How does an antibody grip a surface where charged side chains sit among hydrophobic ones and stretches of exposed backbone? That is the problem posed by our target, a glyoxalase-like domain-containing protein from an Alphaproteobacteria bacterium. Every structure and binding effect here is computed, and none is measured.

The target: MTTLPAIWLDHINLPARDPERLCAWYATKLGLRAQDNIAYAPGITIAFSRGEPLPAGNLLHFGLRAESRSAVETWAQHFGVGIAFDEAAYFSARITDPEGNLFEIYWDKR

The starting antibody Fv: VH: QVQLVQSGAEVKKPGSSVKVSCKASGGIDSKHSISWVRQAPGQGLEWMGGILLFRDLTNYAQKFQGRVTITADESTSTAYMELSSLRSEDTAVYYCARENLEIFGFDFWGQGTLVTVSS VL: DIVMTQSPDSLAVSLGERATINCKSSQSLLFEVQGKDALAWYQQKPGQPPKLLIYWASDRASGVPDRFSGSGSGTDFTLTISSLQAEDVAVYYCQQGYKPPLTFGQGTKVEIK

Co-folded model of the target and the binder:
């Protein structure tokens, strides 16, 4: 039997016309340390490279899990957005960054 | 138990390079980074640079940019700091220190390595 | 770069009296999401590496006596030793962990008067 070595999600990289400014936005809004176009804290690493954003209407996004429904509400208020999905077992806010990238802050029943 | 053990003292001539090792036992993962901090005789602490092991991401203080290289070997849990073009004012004790990224504080320090630069 | 400035450079305090060390950063060290300042204090005795005393401006590290306390926020921070003991003779450093390059204050030497 052959076993493969473990892998895990380490980071995501976002294209940005202004990667320095976008990195600072994420670092400020999410409370991350920023260095060399990387915004990071334990469990979250977002890198930024100079390039064009994906076309409007694309489905690409990433999710950041919050510990509860009330945590999702607090984050939604912080970003000035409403709740995008409000269901008994799934609760989320969707955020668009200044360059049009989509992410969500969510909670689900586990 | 976390322990940082550094290589021994060195005597170097001006213009040469020095490479100091720091072997970490226990407790180094994605929540930690290794920094190098030096202290000239009778002087304060001076951060030189650091490395985030989980990304091989380095940052250097501007004063040392171009002269310092920080690397790590995860298989041996060892970080290295190499300082080139040594001058007499580089005479100092060089510390490695582990930063706990959950608190942004250096919670464990190596014993220090004296590097003496003299002709 | 964030400049860290301590005051005084040295102080002499009688045994059992209060010692107060100030630290000022050239910009805010506050992580708004955490509601905490990335400010640490270290003690260094002669011939020894520094030892972490305080992190997040006011949280004591494990094993640090409760006579050591940190306070302040934003750009102005204070380390207080409420009742100076003989073993507290050392140099004390503040350090910002907000963003690289990480920087230390110049140090404050505490002596017994």
């Amino acid at each position: 039997m052959t076993t493969l070595p473990a892998i895990w999600l380490d980071h995501i990289n976002l294209p940005a016309r202004d990667p320095e400014r976008l990195c600072a936005w994420y670092a400020t809004k999410l409370g991350l340390r920023a260095q060399d176009n990387i915004a990071y804290a334990p469990g979250i690493t977002i890198a930024f490279s100079r390039g064009e954003p994906l076309p409007a209407g694309n489905l690409l996004h990433f999710g950041l899990r919050a510990e509860s429904r009330s945590a999702v509400e607090t984050w939604a208020q912080h970003f000035g957005v409403g709740i995008a999905f409000d269901e008994a077992a799934y609760f989320s806010a969707r955020i668009t960054d200044p360059e049009g990238n989509l992410f969500e802050i969510y909670w689900d029943k586990r | 138990q976390v322990q940082l053990v550094q290589s021994g003292a060195e005597v170097k001539k001006p213009g040469s390079s020095v490479k100091v090792s720091c072997k970490a036992s226990g407790g180094i993962d994605s929540k930690h980074s290794i920094s190098w901090v030096r202290q000239a005789p009778g002087q304060g602490l001076e951060w030189m640079g650091g490395i985030l092991l989980f990304r091989d991401l380095t940052n250097y203080a501007q004063k040392f940019q171009g002269r310092v290289t920080i690397t790590a070997d995860e298989s041996t849990s060892t970080a290295y700091m190499e300082l080139s073009s040594l001058r007499s004012e580089d005479t100092a004790v060089y510390y490695c220190a582990r930063e706990n990224l959950e608190i942004f504080g250096f919670d464990f320090w190596g014993q220090g390595t004296l590097v003496t630069v003299s002709s | 770069d964030i400049v860290m400035t301590q005051s005084p450079d040295s102080l002499a305090v009688s045994l059992g009296e209060r010692a107060t060390i100030n630290c000022k950063s050239s910009q805010s060290l506050l992580f708004e999401v955490q509601g905490k300042d990335a400010l640490a204090w270290y003690q260094q005795k002669p011939g020894q590496p520094p030892k972490l005393l305080i992190y997040w401006a006011s949280d004591r590290a494990s094993g640090v006596p409760d006579r050591f306390s940190g306070s302040g926020s934003g750009t102005d921070f204070t380390l207080t030793i409420s009742s100076l003991q003989a073993e507290d003779v050392a140099v004390y450093y503040c350090q910002q962990g907000y963003k690289p390059p990480l920087t230390f204050g110049q140090g404050t030497k505490v002596e017994i008067k």

Numbering runs sequentially along each chain. At the start, the heavy-chain CDR-H2 loop lies against target Q35 and I38, CDR-H3 pairs its E99 with target R33, and light-chain CDR-L1 meets target L30 and G31. We compare each variant with the reference, the best design so far.

## Three loops at once

Heavy-chain L52V with light-chain Q34Y and P100Q scores below the starting design. The original residues touch target Y40, the G31 backbone, and R33 and Q35, respectively. The variant has no reliable pose, so we cannot trace the cause.

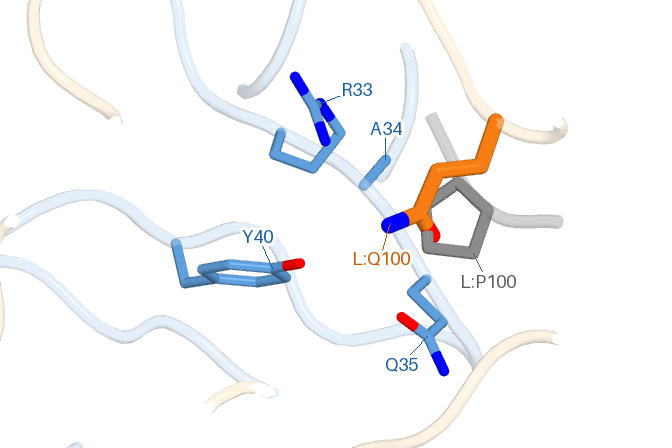
Light-chain P100Q near target R33, A34, Q35 and Y40, with the old side chain gray, the new one orange and the target blue. These views use one predicted model apiece and draw its polar contacts as dashes; only those that persist from model to model count as bonds in the text.

## Lysine in CDR-H2

Heavy-chain L57K with light-chain Q34I is predicted to stabilize the complex and becomes the reference. Where leucine only packed, lysine forms a salt bridge with target D36 and a backbone hydrogen bond to Q35. Isoleucine trades glutamine's hydrogen bond to target G31 for nonpolar contact with P42. Either mutation could be responsible.

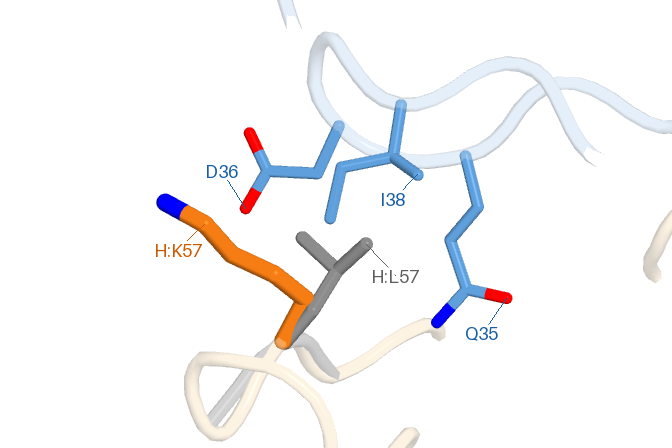
Heavy-chain L57K beside target Q35, D36 and I38, with the old binder laid onto the new pose.

## Arginine in CDR-L3

Light-chain Y98R scores level with the reference and is not kept. Tyrosine grazes target R33, while arginine rests against G31, apparently to no net benefit.

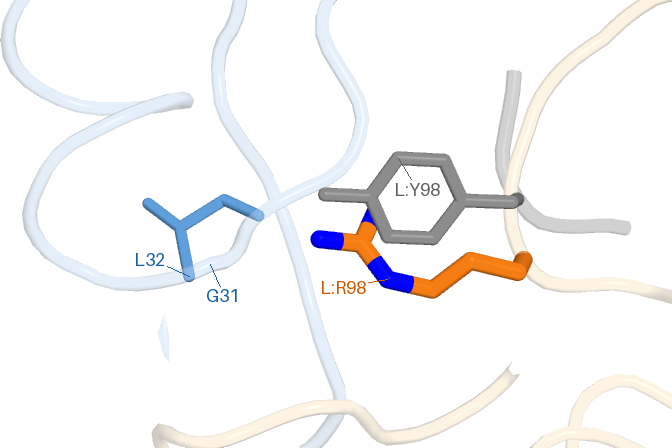
Light-chain Y98R near target G31 and L32.

## An added hydroxyl

Light-chain F31Y scores far below the reference. Phenylalanine lies along target G31, L32 and R33, and with tyrosine no dependable pose emerges. Perhaps this spot cannot accommodate extra length or a polar tip.

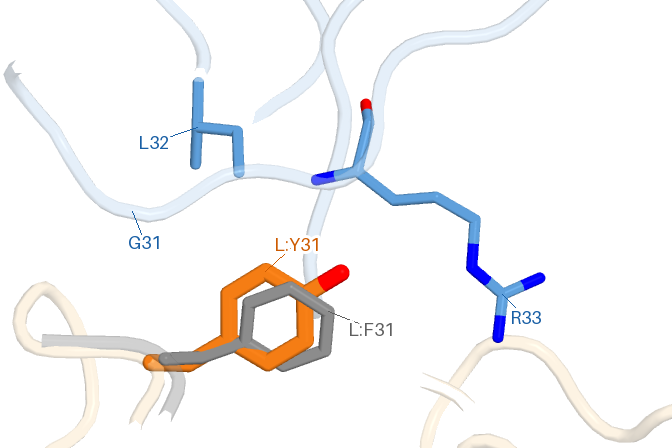
Light-chain F31Y by target G31, L32 and R33.

## Moving charges around

Heavy-chain N100D with light-chain E32L and Y98R leaves predicted stability about unchanged, so the reference stays. Neither residue at heavy-chain 100 makes lasting contact. Leucine meets target W75 just as glutamate does, and arginine again reaches G31.

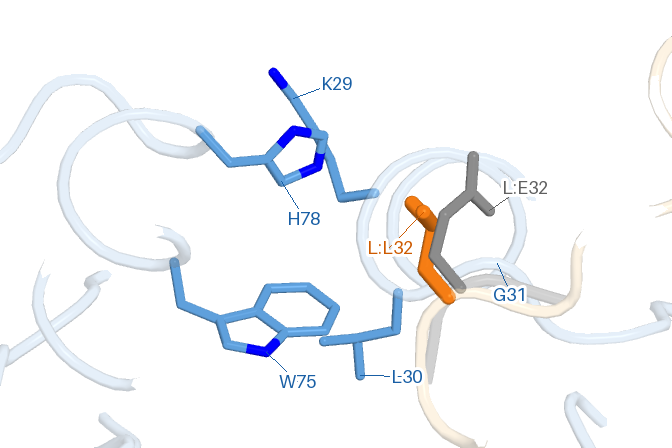
Light-chain E32L among target L30, G31 and W75.

## Phenylalanines and a lysine

Heavy-chain L52F with light-chain I34K and Y98F is predicted to destabilize the complex. At heavy-chain 52, contact shifts from target Y40 to I38. Lysine brings a charge beside nonpolar target P42, and light-chain 98 stays peripheral. Light-chain V33 also loses its backbone hydrogen bond to target L30, which may contribute.

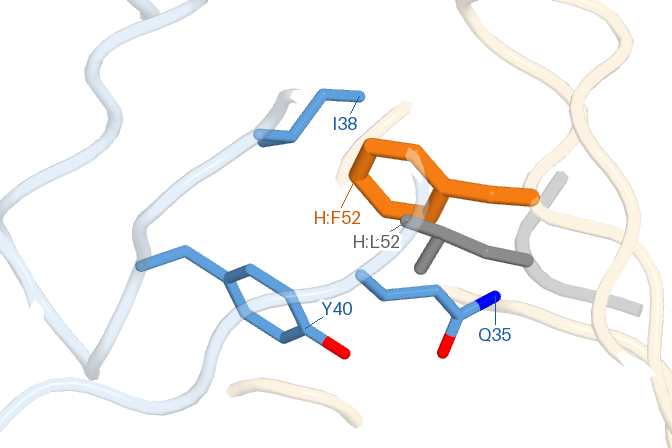
Heavy-chain L52F near target Q35, I38 and Y40.

## Alanine, threonine and arginine

Far below the reference comes the variant with heavy-chain S30A and N59T plus light-chain L102R. Serine has no stable contact, asparagine touches target Q35, and leucine lies against target R33. Placing arginine beside arginine could be repulsive, but without a trustworthy pose that remains a guess.

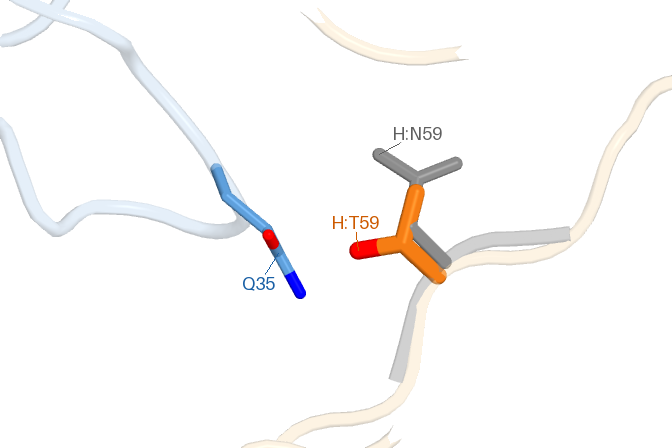
Heavy-chain N59T by target Q35, with the variant laid onto the earlier design's pose.

## A pair of leucines

Heavy-chain F104L with light-chain V33L scores below the reference. Without its ring, heavy-chain 104 keeps target R33 but loses Y40. Light-chain 33 retains its backbone hydrogen bond, yet its packing moves from target L30, L32 and I44 to W75. Either change could cost stability.

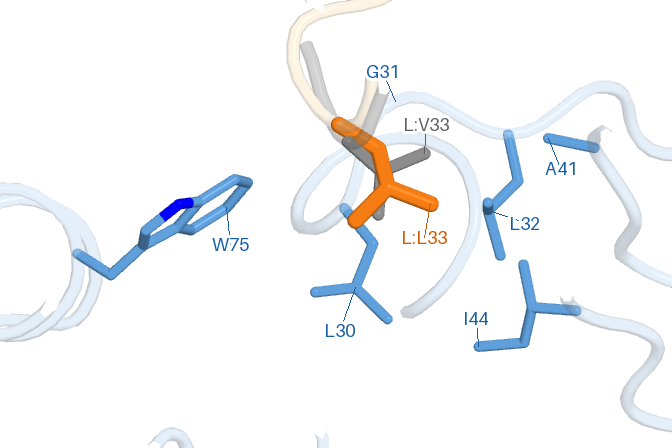
Light-chain V33L among target L30, L32, I44 and W75.

## Rearranging aromatic rings

Heavy-chain F54M and R55F with light-chain P100F score above the reference, and all three carry forward. Methionine largely gives up the old ring's packing on target H11, I38 and T45. Next door, phenylalanine takes over H11 and I38, replacing an arginine that hardly engages in the reference. Light-chain F100 extends proline's contact with target R33 to Q35. Broad rings plausibly cover these strands well, though no mutation is isolated.

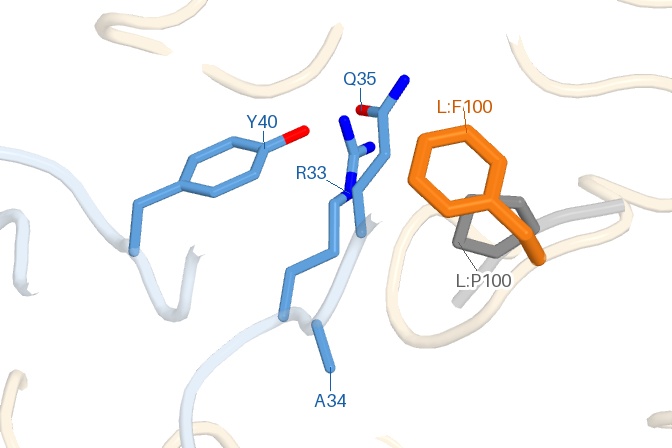
Light-chain P100F over target R33, A34, Q35 and Y40.

## Trimming CDR-H3

Heavy-chain E102T with F104L is predicted to destabilize the complex greatly. Position 102 only brushes target P42 either way, while leucine at 104 loses target Y40 and P42. Both variants containing F104L decline, suggesting that the ring matters.

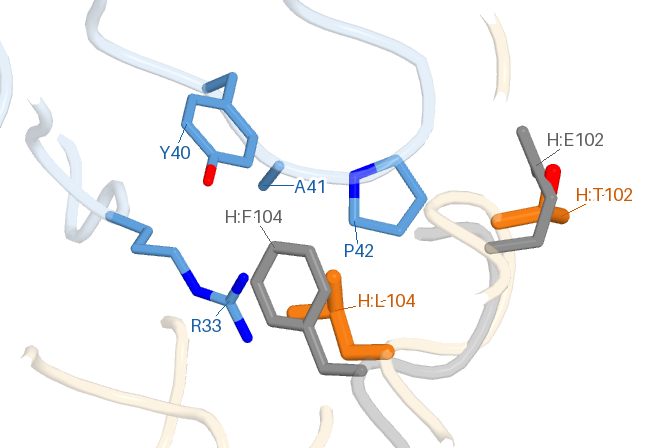
Heavy-chain F104L and E102T near target R33, Y40 and P42.

## Tyrosine, aspartate and leucine

Heavy-chain K57Y and L101D with light-chain I34L score below the reference. Tyrosine packs against target D36 and I38 but cannot form lysine's salt bridge, a plausible cost. Heavy-chain 101 remains marginal, and light-chain 34 keeps target A41 and P42.

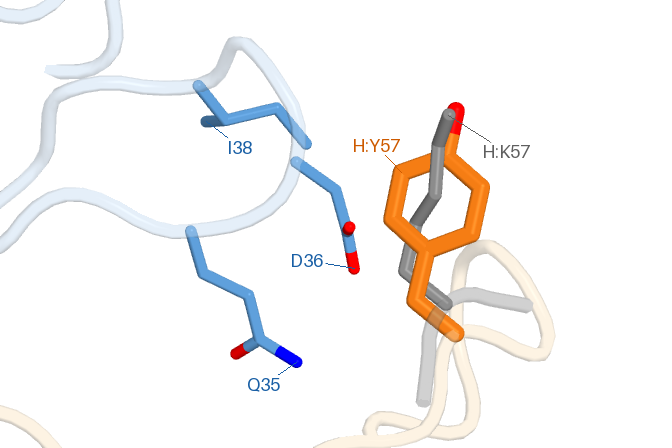
Heavy-chain K57Y beside target Q35, D36 and I38.

## The neighbors of target R33

For heavy-chain F104K with light-chain G97Y, the prediction is a large destabilization. Phenylalanine covers target R33, Y40 and P42, and glycine's backbone hydrogen-bonds to R33. No credible pose remains, so charge repulsion from lysine and crowding from tyrosine are only hypotheses.

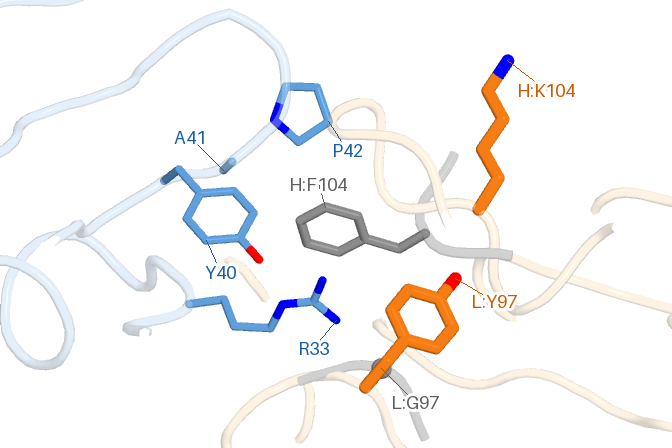
Heavy-chain F104K and light-chain G97Y around target R33, Y40 and P42.

## Polar groups on both chains

Heavy-chain F55Y with light-chain Y98D and L102E scores below the reference. Tyrosine gains hydrogen bonds to target D10 and H11, glutamate gains a salt bridge to R33, and aspartate stays peripheral. However, light-chain V33 loses its hold on target L30. Polar groups must also shed water to bind, so their new bonds may not repay the cost.

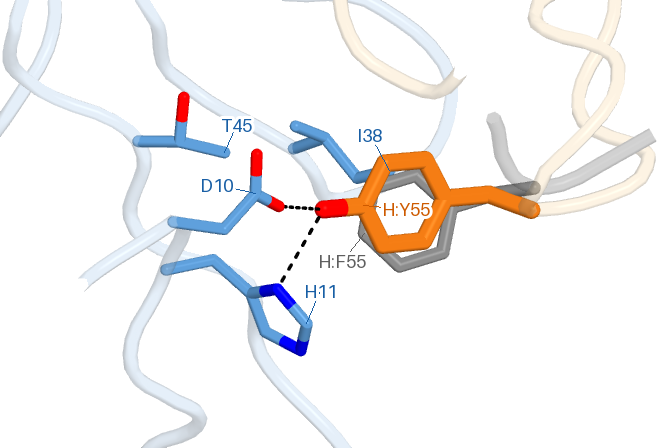
Heavy-chain F55Y near target D10, H11, I38 and T45.

## Isoleucine in CDR-L1

Light-chain V33I scores about even with the reference, which stays. Isoleucine preserves valine's contacts with target L30 and L32 and adds I44, while neighboring light-chain I34 loses target A41. The extra bulk seems to buy nothing overall.

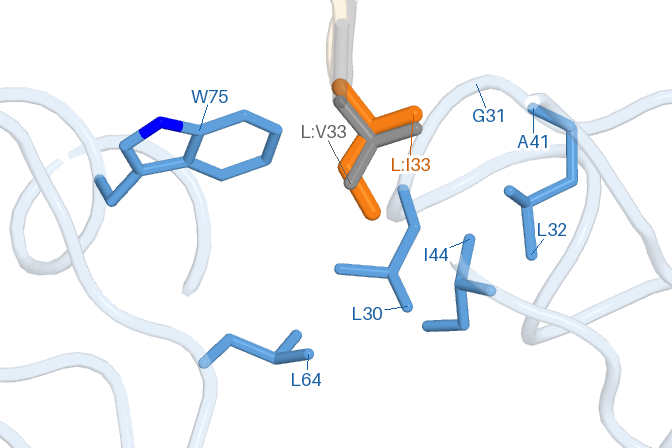
Light-chain V33I among target L30, L32 and I44.

## Alanine in CDR-L1

Light-chain V33A is predicted to stabilize the complex, giving a new reference. Alanine keeps the packing on target L30 and L32 and the backbone hydrogen bond to L30, and adds one to G31. A smaller side chain probably lets the backbones approach more closely.

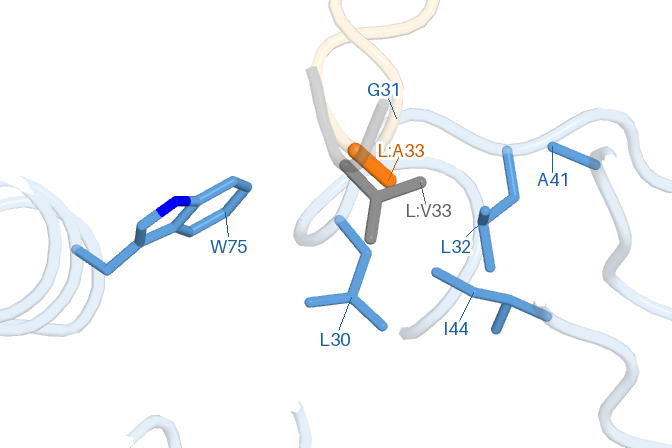
Light-chain V33A beside target L30, G31 and L32.

## Across the light chain

Light-chain E32L, Y98R and K99Q together score below the reference. Leucine adds packing on target L30 and a backbone hydrogen bond to G31, arginine bonds to the target L32 backbone, and position 99 remains unengaged. Meanwhile, light-chain A33 loses its packing on target L30 and L32, which may outweigh those gains.

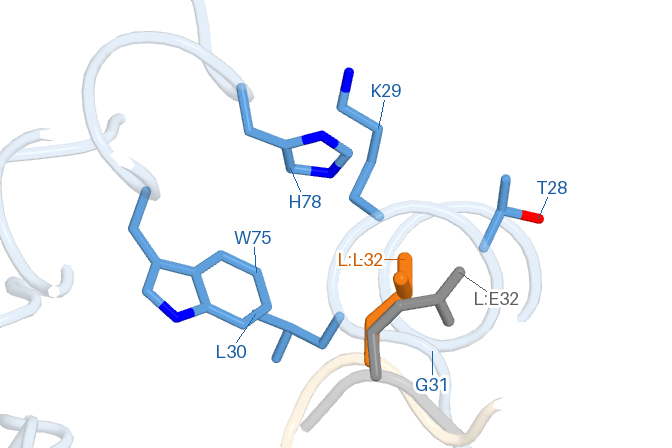
Light-chain E32L near target L30, G31 and W75.

## Leucine in CDR-L1

Light-chain F31L scores above the reference and is kept. Leucine gives up target R33 but holds G31 and L32, and light-chain E32 gains a backbone hydrogen bond to target G31. Together with the tyrosine result, this suggests that a compact, nonpolar side chain helps the loop settle.

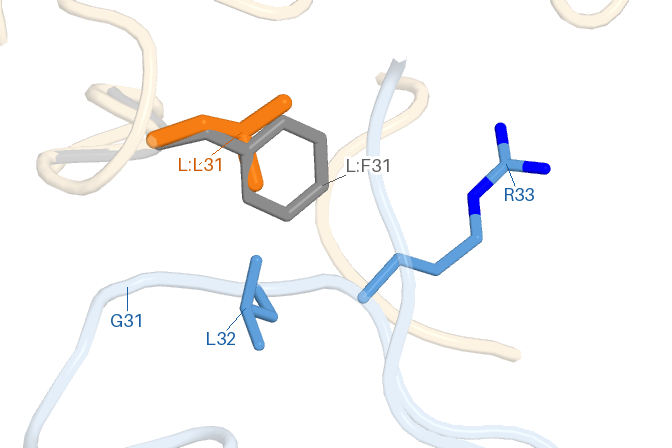
Light-chain F31L by target G31, L32 and R33.

## What this target wants

The best design carries heavy-chain F54M, R55F and L57K with light-chain F31L, V33A, Q34I and P100F. It scores far above the start, and its interface is predicted with confidence.

Its sequence: VH: QVQLVQSGAEVKKPGSSVKVSCKASGGIDSKHSISWVRQAPGQGLEWMGGILLMFDKTNYAQKFQGRVTITADESTSTAYMELSSLRSEDTAVYYCARENLEIFGFDFWGQGTLVTVSS VL: DIVMTQSPDSLAVSLGERATINCKSSQSLLLEAIGKDALAWYQQKPGQPPKLLIYWASDRASGVPDRFSGSGSGTDFTLTISSLQAEDVAVYYCQQGYKFPLTFGQGTKVEIK

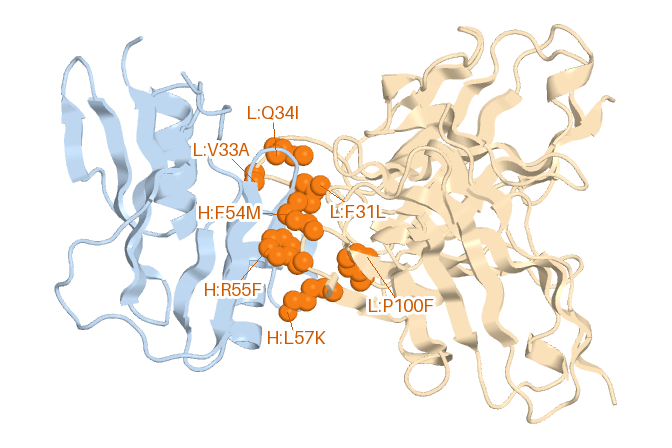
The final complex, with the target pale blue, the binder pale orange and side chains that differ from the start as orange spheres.

The predictions favor surrounding target R33 with a salt bridge from heavy-chain E99, a backbone hydrogen bond from light-chain G97, and phenylalanines at heavy-chain 104 and light-chain 100. The ring at 104 also covers target Y40 and P42. In CDR-H2, they favor a positive charge at 57 for target D36 and a nonpolar ring at 55 over target H11, I38 and T45. These preferences rest on grouped mutations or retained contacts.

The cleanest evidence concerns light-chain CDR-L1, where single mutations favor leucine at 31 and alanine at 33, apparently helping the loop pair with the backbone of target L30 and G31. Hydrophobic light-chain I34 sits alongside, on target A41 and P42.

The predictions argue against tyrosine at light-chain 31 and, less directly, against removing the ring at heavy-chain 104, crowding positive charge near target R33, or gaining polar contacts at the expense of the CDR-L1 fit.